# Antibody variants against a Leuconostoc phage tail tube assembly chaperone

The target, a phage tail tube assembly chaperone from Leuconostoc: MSVKIMSVKINVAKELGIKKAIEVEPTNKVVRNTWKFQKTQVKMSINQATRGDSEEAIEEMLDSMLATQDETISYVTDTLRLTSAQAKKIDDMTFNETVDLANKISAKILGIETVEATEEEVGLEA

The starting antibody Fv, numbered sequentially along each chain: VH: QVQLVQSGAEVKKPGASVKVSCKAFGYTFTKGIIHWVRQAPGQGLEWVGWILVKVGVTNYAQKFQGRVTMTRDTSISTAYMELSRLRSDDTAVYYCARMASPFHALDIWGQGTMVTVSS VL: DIQMTQSPSSVSASVGDRVTIACRASESVFIFVNWYQQRPGKAPQLLIYAASTLQSGVPSRFSGSGSGTDFTLTINSLQPEDFATYYCQQDYSPDLTFGGGTKLEIK

A model of the two together, with the target as the first chain:
């Protein structure tokens, strides 16, 4: 007998102003996209570290960063099933804030913890 | 002391099903992915699929789609692989293996379960 | 699926030799190639992950290199216990694939 897939609750009130936690069903599509997103982030980090200093290399790096930003935004909007109005709020976020949100989402879906979530848990005792 | 312990060898006739178990010790079973990998006698490693333990989502190699079912029981830290409509070329050692996250590899392997399919 | 092609399929070498095993992916897998050692009658054991990172407890005579499509495993100063079959494997895709293996025989 198959075990039901559990929904994952993701709080985005800070980032998107949505008070109620969003429930995400980690379907095959969601999990595969989360895997791809995490690999893409490592891929970009390595490419940035090994790219040269020529004008052509810098332009290529900038193009890659824009493509990664678009992929990150798409990952967030598709995984959370945001409306167009909700997704537009991402336009007001920095690239790093968008990546941080995507990392929070992906960590919740894969069942791992982020470093900042751990720090908040310890900070409650202080 | 992290280990995966599998169920014992099985002998099956063509057309039957087999269910192999894989019990985890020494780590939080719900944090990670359990893969199943098989190896026919004298052959290489062949990936069968994985299960994301916390939520129960599975991903199967296309070759096994429709014949394999991966499940788990988190209350006893045990993963299962069931293969149906067995045929002689399913004769292999079946391994379970842990992947702590998609950034990691298969770092802990079970001892293997021999499944023999013969008429 | 991403195909992983290993070469050679077998190699004979002496204790103390340097052995290099190649693995090629059919499309870029970045650094997401892992290497496993399988001794006769045993389960595989992880040697290297992310192309070049040694798993805890693996002797430093093992090293890995490569990115993109071309990867190598190198064993410096081969020891008798290194007699085994070696497999590369990619996990860039959630659909994992293994190379065909390289059997290392010690003369």
């Amino acid at each position: 007998m198959s075990v039901k897939i559990m929904s994952v609750k993701i709080n985005v009130a800070k980032e998107l102003g949505i008070k109620k936690a969003i429930e995400v069903e980690p379907t095959n599509k969601v999990v595969r996209n989360t895997w791809k997103f995490q690999k893409t982030q490592v891929k970009m980090s390595i490419n940035q570290a090994t790219r040269g200093d020529s004008e052509e290399a810098i332009e290529e790096m900038l193009d890659s960063m824009l493509a990664t930003q678009d992929e990150t935004i798409s990952y967030v909007t598709d995984t959370l099933r945001l409306t167009s109005a909700q997704a537009k709020k991402i336009d007001d976020m920095t690239f790093n804030e968008t990546v941080d949100l995507a990392n929070k989402i992906s960590a919740k879906i894969l069942g791992i913890e982020t470093v900042e979530a751990t720090e908040e848990e310890v900070g409650l005792e202080a | 002391q992290v280990q995966l312990v599998q169920s014992g060898a099985e002998v099956k006739k063509p057309g039957a099903s087999v269910k192999v178990s894989c019990k985890a010790f020494g780590y939080t079973f719900t944090k990670g992915i359990i893969h199943w990998v098989r190896q026919a006698p004298g052959q290489g490693l062949e990936w069968v699929g994985w299960i994301l333990v916390k939520v129960g989502v599975t991903n199967y190699a296309q070759k096994f789609q429709g014949r394999v079912t991966m499940t788990r029981d988190t209350s006893i830290s045990t993963a299962y692989m069931e293969l149906s409509r067995l045929r002689s070329d399913d004769t292999a050692v079946y391994y379970c293996a842990r992947m702590a996250s998609p950034f990691h590899a298969l770092d802990i392997w079970g001892q293997g379960t021999m499944v023999t399919v013969s008429s | 699926d991403i195909q992983m092609t290993q070469s050679p399929s077998s190699v004979s070498a002496s204790v103390g030799d340097r052995v290099t095993i190649a693995c090629r992916a059919s499309e870029s897998v970045f650094i997401f190639v892992n290497w496993y050692q399988q001794r006769p009658g045993k389960a595989p054991q992880l040697l290297i992950y992310a192309a070049s990172t040694l798993q805890s407890g693996v002797p430093s005579r093992f090293s890995g290199s490569g990115s993109g499509t071309d990867f190598t495993l190198t064993i410096n100063s081969l020891q008798p216990e290194d007699f085994a079959t070696y497999y590369c494997q990619q996990d860039y895709s959630p659909d994992l694939t293994f190379g065909g293996g390289t059997k290392l025989e010690i003369k």

Every structure and outcome here is a computed prediction, and none has been measured at the bench.

## 1. Light Y92F

Light Tyr92, in CDR-L3, lies against target Lys39 and hydrogen-bonds through its backbone to target Trp35. With Y92F the ranking is essentially unchanged, so the starting design remains our reference. Phenylalanine keeps both contacts, which suggests the hydroxyl adds little.

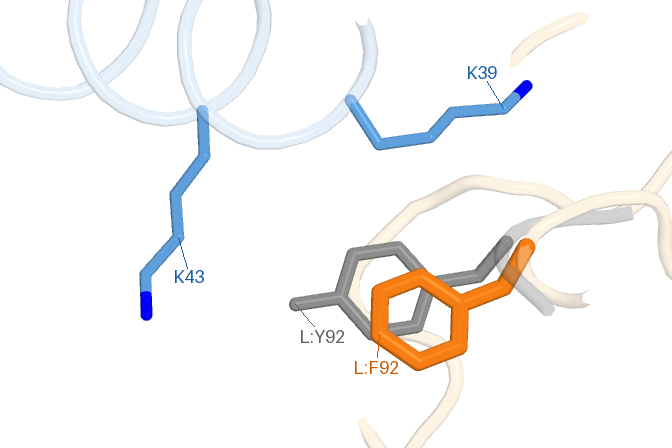
Light Y92F is shown with the old side chain in gray, the new one in orange, and target Lys39 and Lys43 in blue. The close-ups each come from a single predicted structure, whose polar contacts are dashed; the description keeps to bonds found in a majority of the models.

## 2. Heavy M99L and light P94G

Heavy Met99 in CDR-H3 and light Pro94 in CDR-L3 both touch target Trp35, and the proline also meets target Arg32. Combining M99L with P94G gives a large predicted loss, and both swaps are dropped. The mutant cannot be placed reliably on the target, so there are no new contacts to read. Glycine may loosen the loop, or branched leucine may fit poorly beside the tryptophan, but we cannot separate the two.

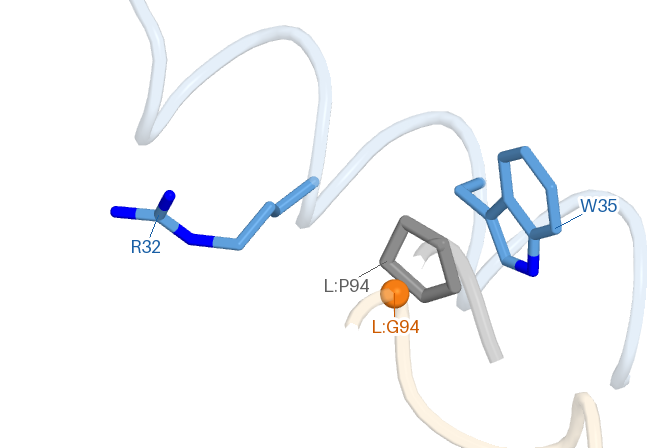
Light P94G appears with target Arg32 and Trp35.

## 3. Heavy T58Q

Heavy Thr58, in CDR-H2, only grazes target Asn28. The T58Q mutant ranks level with the reference and is set aside. Glutamine is longer but makes the same marginal contact, so its amide apparently finds no useful partner.

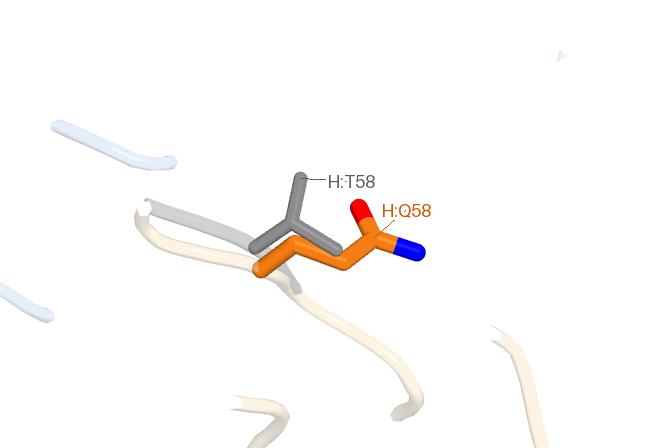
Heavy T58Q has no target residue near enough to be drawn.

## 4. Heavy T58I

T58I puts a hydrophobic side chain at the same heavy position, on the fringe of target Asn28. Again the ranking hardly moves, and the reference stands. Isoleucine also just brushes the asparagine, so this side chain probably matters little to the interface.

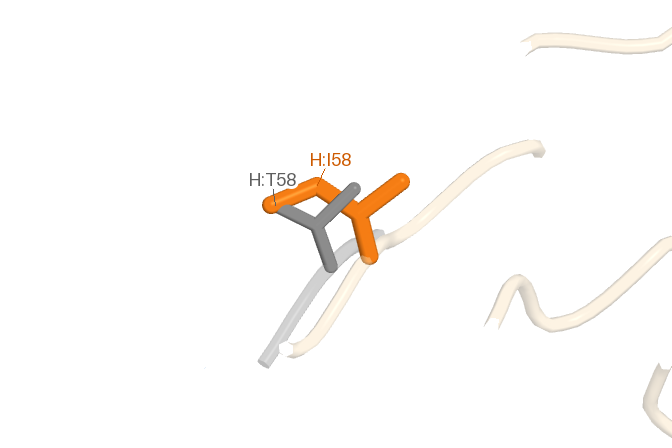
Heavy T58I is shown with no target residue in close range.

## 5. Light F32Y and L96I

Light Phe32, in CDR-L1, rests on target Lys39 and Val42, while light Leu96, in CDR-L3, meets target Trp35. The mutant carrying F32Y and L96I ranks worse and is not kept. Its modelled placement is too uncertain to show why. The added hydroxyl or the shifted branch point could disturb close packing, but neither swap can be singled out.

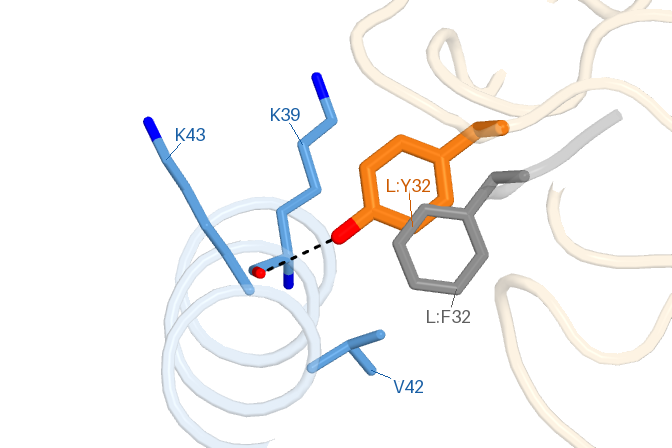
Light F32Y appears beside target Lys39, Val42 and Lys43.

## 6. Heavy K31H

Heavy Lys31, in CDR-H1, forms a salt bridge with target Glu113. K31H brings neither a predicted gain nor a loss, and the lysine stays. Histidine leans on the glutamate without making the bridge. That ion pair seems to be worth little, as is common where water competes for the charges.

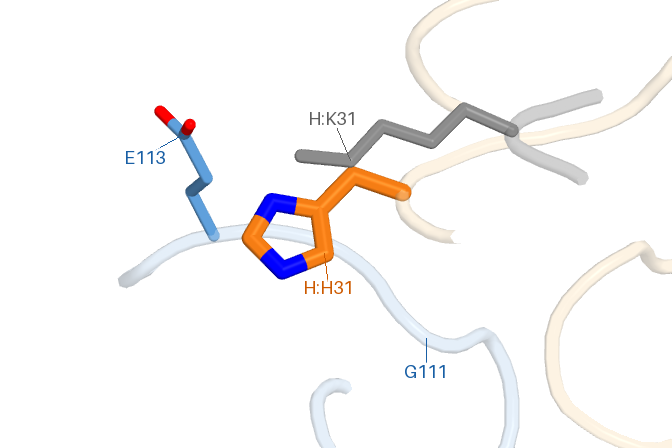
Heavy K31H is drawn with target Gly111 and Glu113.

## 7. Light F32H

F32H changes the light-chain ring that covers target Lys39 and Val42. This mutant ranks alongside the reference, which we retain. Histidine keeps both contacts and adds a hydrogen bond to the backbone of target Lys39. The new bond may only repay the cost of burying a more polar ring.

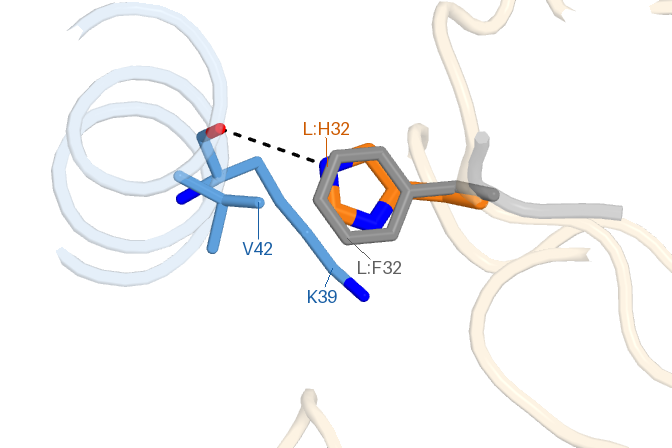
Light F32H sits by target Lys39 and Val42.

## 8. Heavy V55R

Heavy Val55, in CDR-H2, makes a hydrophobic contact with target Pro26. V55R produces a large predicted gain, and this mutant becomes the reference.

Arginine still lies against the proline, but also hydrogen-bonds to the backbone of target Lys108 and Ile109. These residues end a helix, where free carbonyls suit a positively charged donor, and that capping is the likely source of the gain. Contacts shift elsewhere too: heavy Asn59 and the backbone of heavy Thr58 now hydrogen-bond to target Asn28, while light Tyr92 loses its backbone bond to target Trp35.

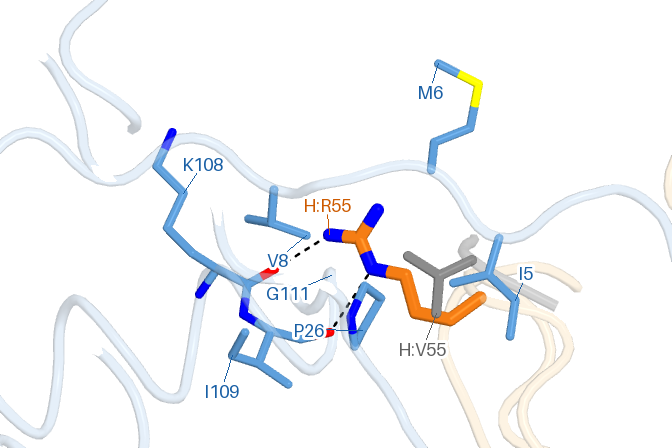
Heavy V55R is shown among target residues including Pro26, Lys108, Ile109 and Gly111.

## 9. Heavy F103V

Heavy Phe103, in CDR-H3, sits against target Gln38 and Val42, one helical turn apart. The F103V mutant ranks better and takes over as the reference. Valine touches the same residues, so the contacts alone do not explain the result. Perhaps a smaller side chain settles against the helix more easily.

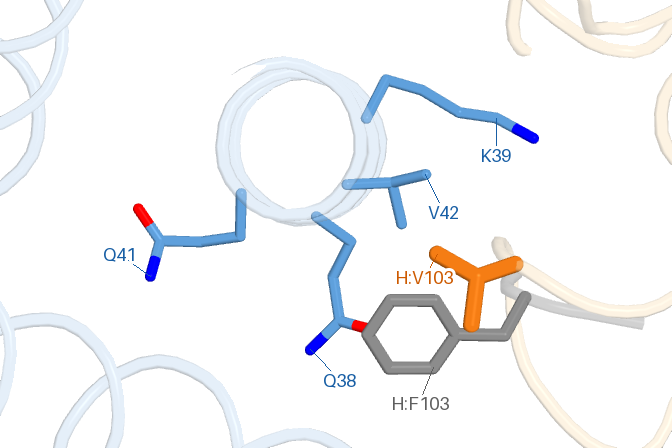
Heavy F103V appears with target Gln38, Lys39, Gln41 and Val42.

## 10. Light S93D

Light Ser93, in CDR-L3, has only a glancing contact with target Trp35. S93D leaves the ranking about where it was and is not carried forward. Aspartate skims target Arg32 as well as the tryptophan, but forms no salt bridge, so its charge is probably poorly placed to help.

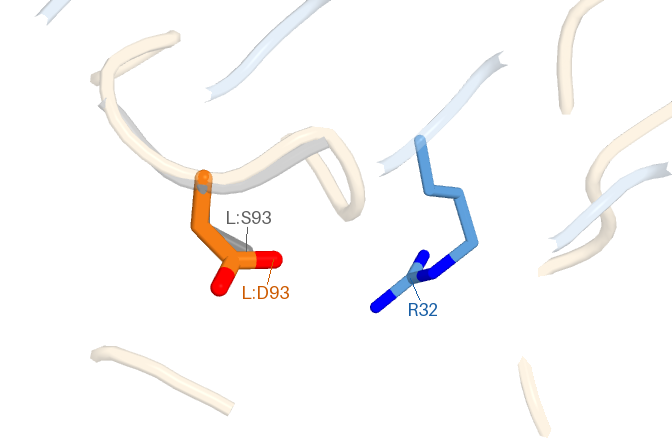
Light S93D is drawn near target Arg32.

## 11. Heavy I33F and A105P

Heavy Ile33, in CDR-H1, touches target Trp35, whereas heavy Ala105, in CDR-H3, has no consistent target contact. Together, I33F and A105P yield a predicted gain, and both enter the reference.

Phenylalanine spans target Val31, Trp35 and Leu110, while proline still makes no lasting contact. Fuller coverage of that hydrophobic patch is a plausible explanation, but proline could also help by stiffening CDR-H3. The credit belongs to the pair.

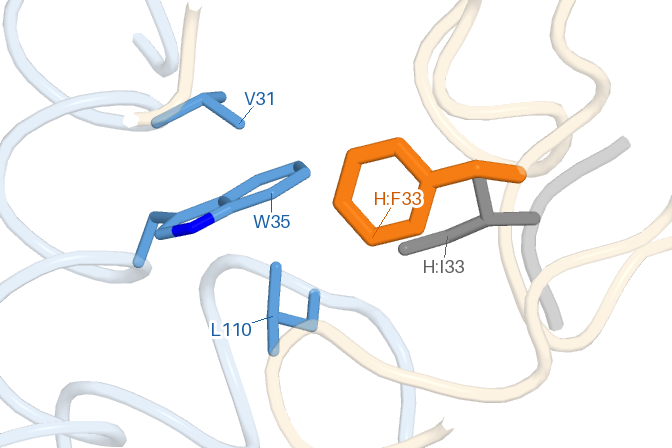
Heavy I33F is shown with target Val31, Trp35 and Leu110.

## 12. Light Y92Q

In the current reference, light Tyr92 rests on target Lys39. Y92Q makes no appreciable difference to the ranking, so tyrosine remains. Glutamine only brushes target Trp35 and Lys39, and elsewhere heavy Val57 picks up target Pro26. The ring appears dispensable, though the added contact might mask a small cost.

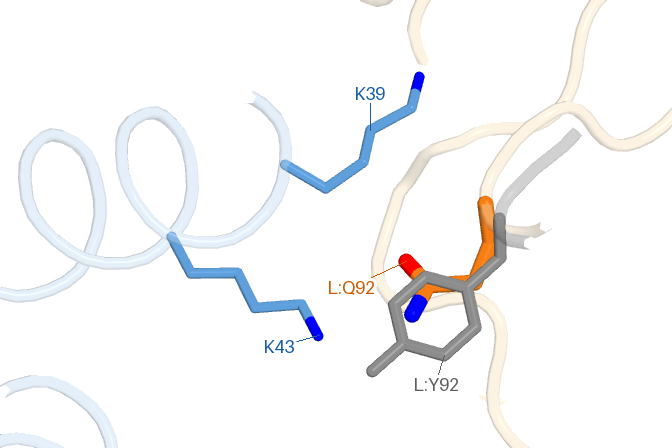
Light Y92Q appears beside target Lys39 and Lys43.

## 13. Light F32L

F32L puts an aliphatic side chain where light Phe32 meets target Lys39 and Val42. The result is a predicted loss, and we keep phenylalanine. Leucine holds on to the lysine but loses the valine, and a new contact between heavy His35 and target Trp35 evidently does not compensate. Since histidine is tolerated here, a flat ring reaching both target residues may matter more than hydrophobicity alone.

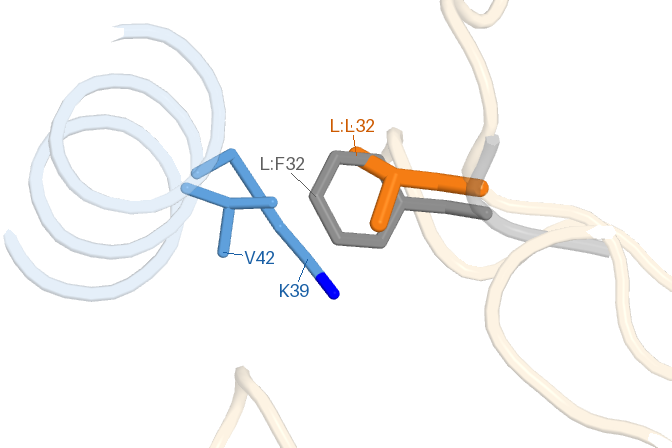
Light F32L is drawn with target Lys39 and Val42.

## 14. Heavy V103N

Heavy Val103 contacts target Gln38 and Val42, and V103N makes it polar at a similar size. The mutant ranks about even with the reference, which keeps its valine. Asparagine preserves both contacts and hydrogen-bonds to target Lys39 and the backbone of target Gln38. Those bonds may just offset stripping water from the amide, consistent with size mattering more than polarity here.

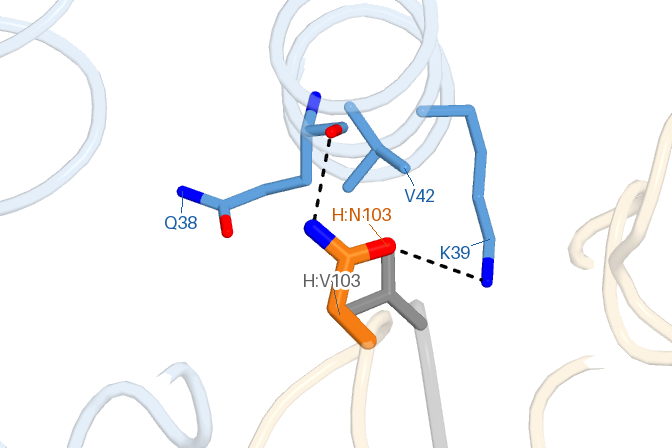
Heavy V103N sits by target Gln38, Lys39 and Val42.

## What the target wants from a binder

The best design is mutant 11, which carries heavy I33F, V55R, F103V and A105P. It ranks far better than the start, and its interface is predicted with confidence.

Its sequence: VH: QVQLVQSGAEVKKPGASVKVSCKAFGYTFTKGFIHWVRQAPGQGLEWVGWILVKRGVTNYAQKFQGRVTMTRDTSISTAYMELSRLRSDDTAVYYCARMASPVHPLDIWGQGTMVTVSS VL: DIQMTQSPSSVSASVGDRVTIACRASESVFIFVNWYQQRPGKAPQLLIYAASTLQSGVPSRFSGSGSGTDFTLTINSLQPEDFATYYCQQDYSPDLTFGGGTKLEIK

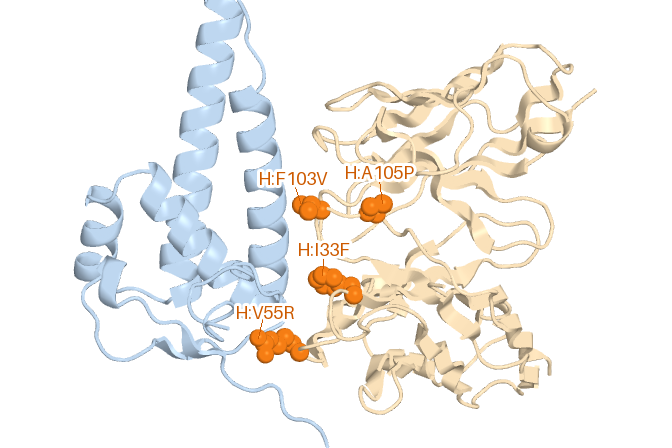
The final complex has the target in pale blue, the binder in pale orange, and the side chains that differ from the start as orange spheres.

The predictions favor a hydrophobic enclosure for target Trp35, built from heavy Phe33, Trp50, Met99 and Pro102 with light Pro94 and Leu96. The ring at heavy 33 also covers target Val31 and Leu110, although its benefit is seen only together with heavy Pro105. The clearest preference is for arginine at heavy 55, long enough to reach the backbone of target Lys108 and Ile109. Light Asp91 and Asp95 pair with target Lys39 and Arg32 respectively, though no swap tests them.

Around target Val42, the predictions favor a compact side chain at heavy 103, valine or asparagine, and a flat ring at light 32, phenylalanine or histidine. Heavy 31 and 58 and light 92 and 93 tolerate the swaps tried without gaining from them. The predictions argue against a bulky ring at heavy 103, leucine at light 32, and two paired swaps that alter the tryptophan's enclosure: heavy M99L with light P94G, and light F32Y with L96I.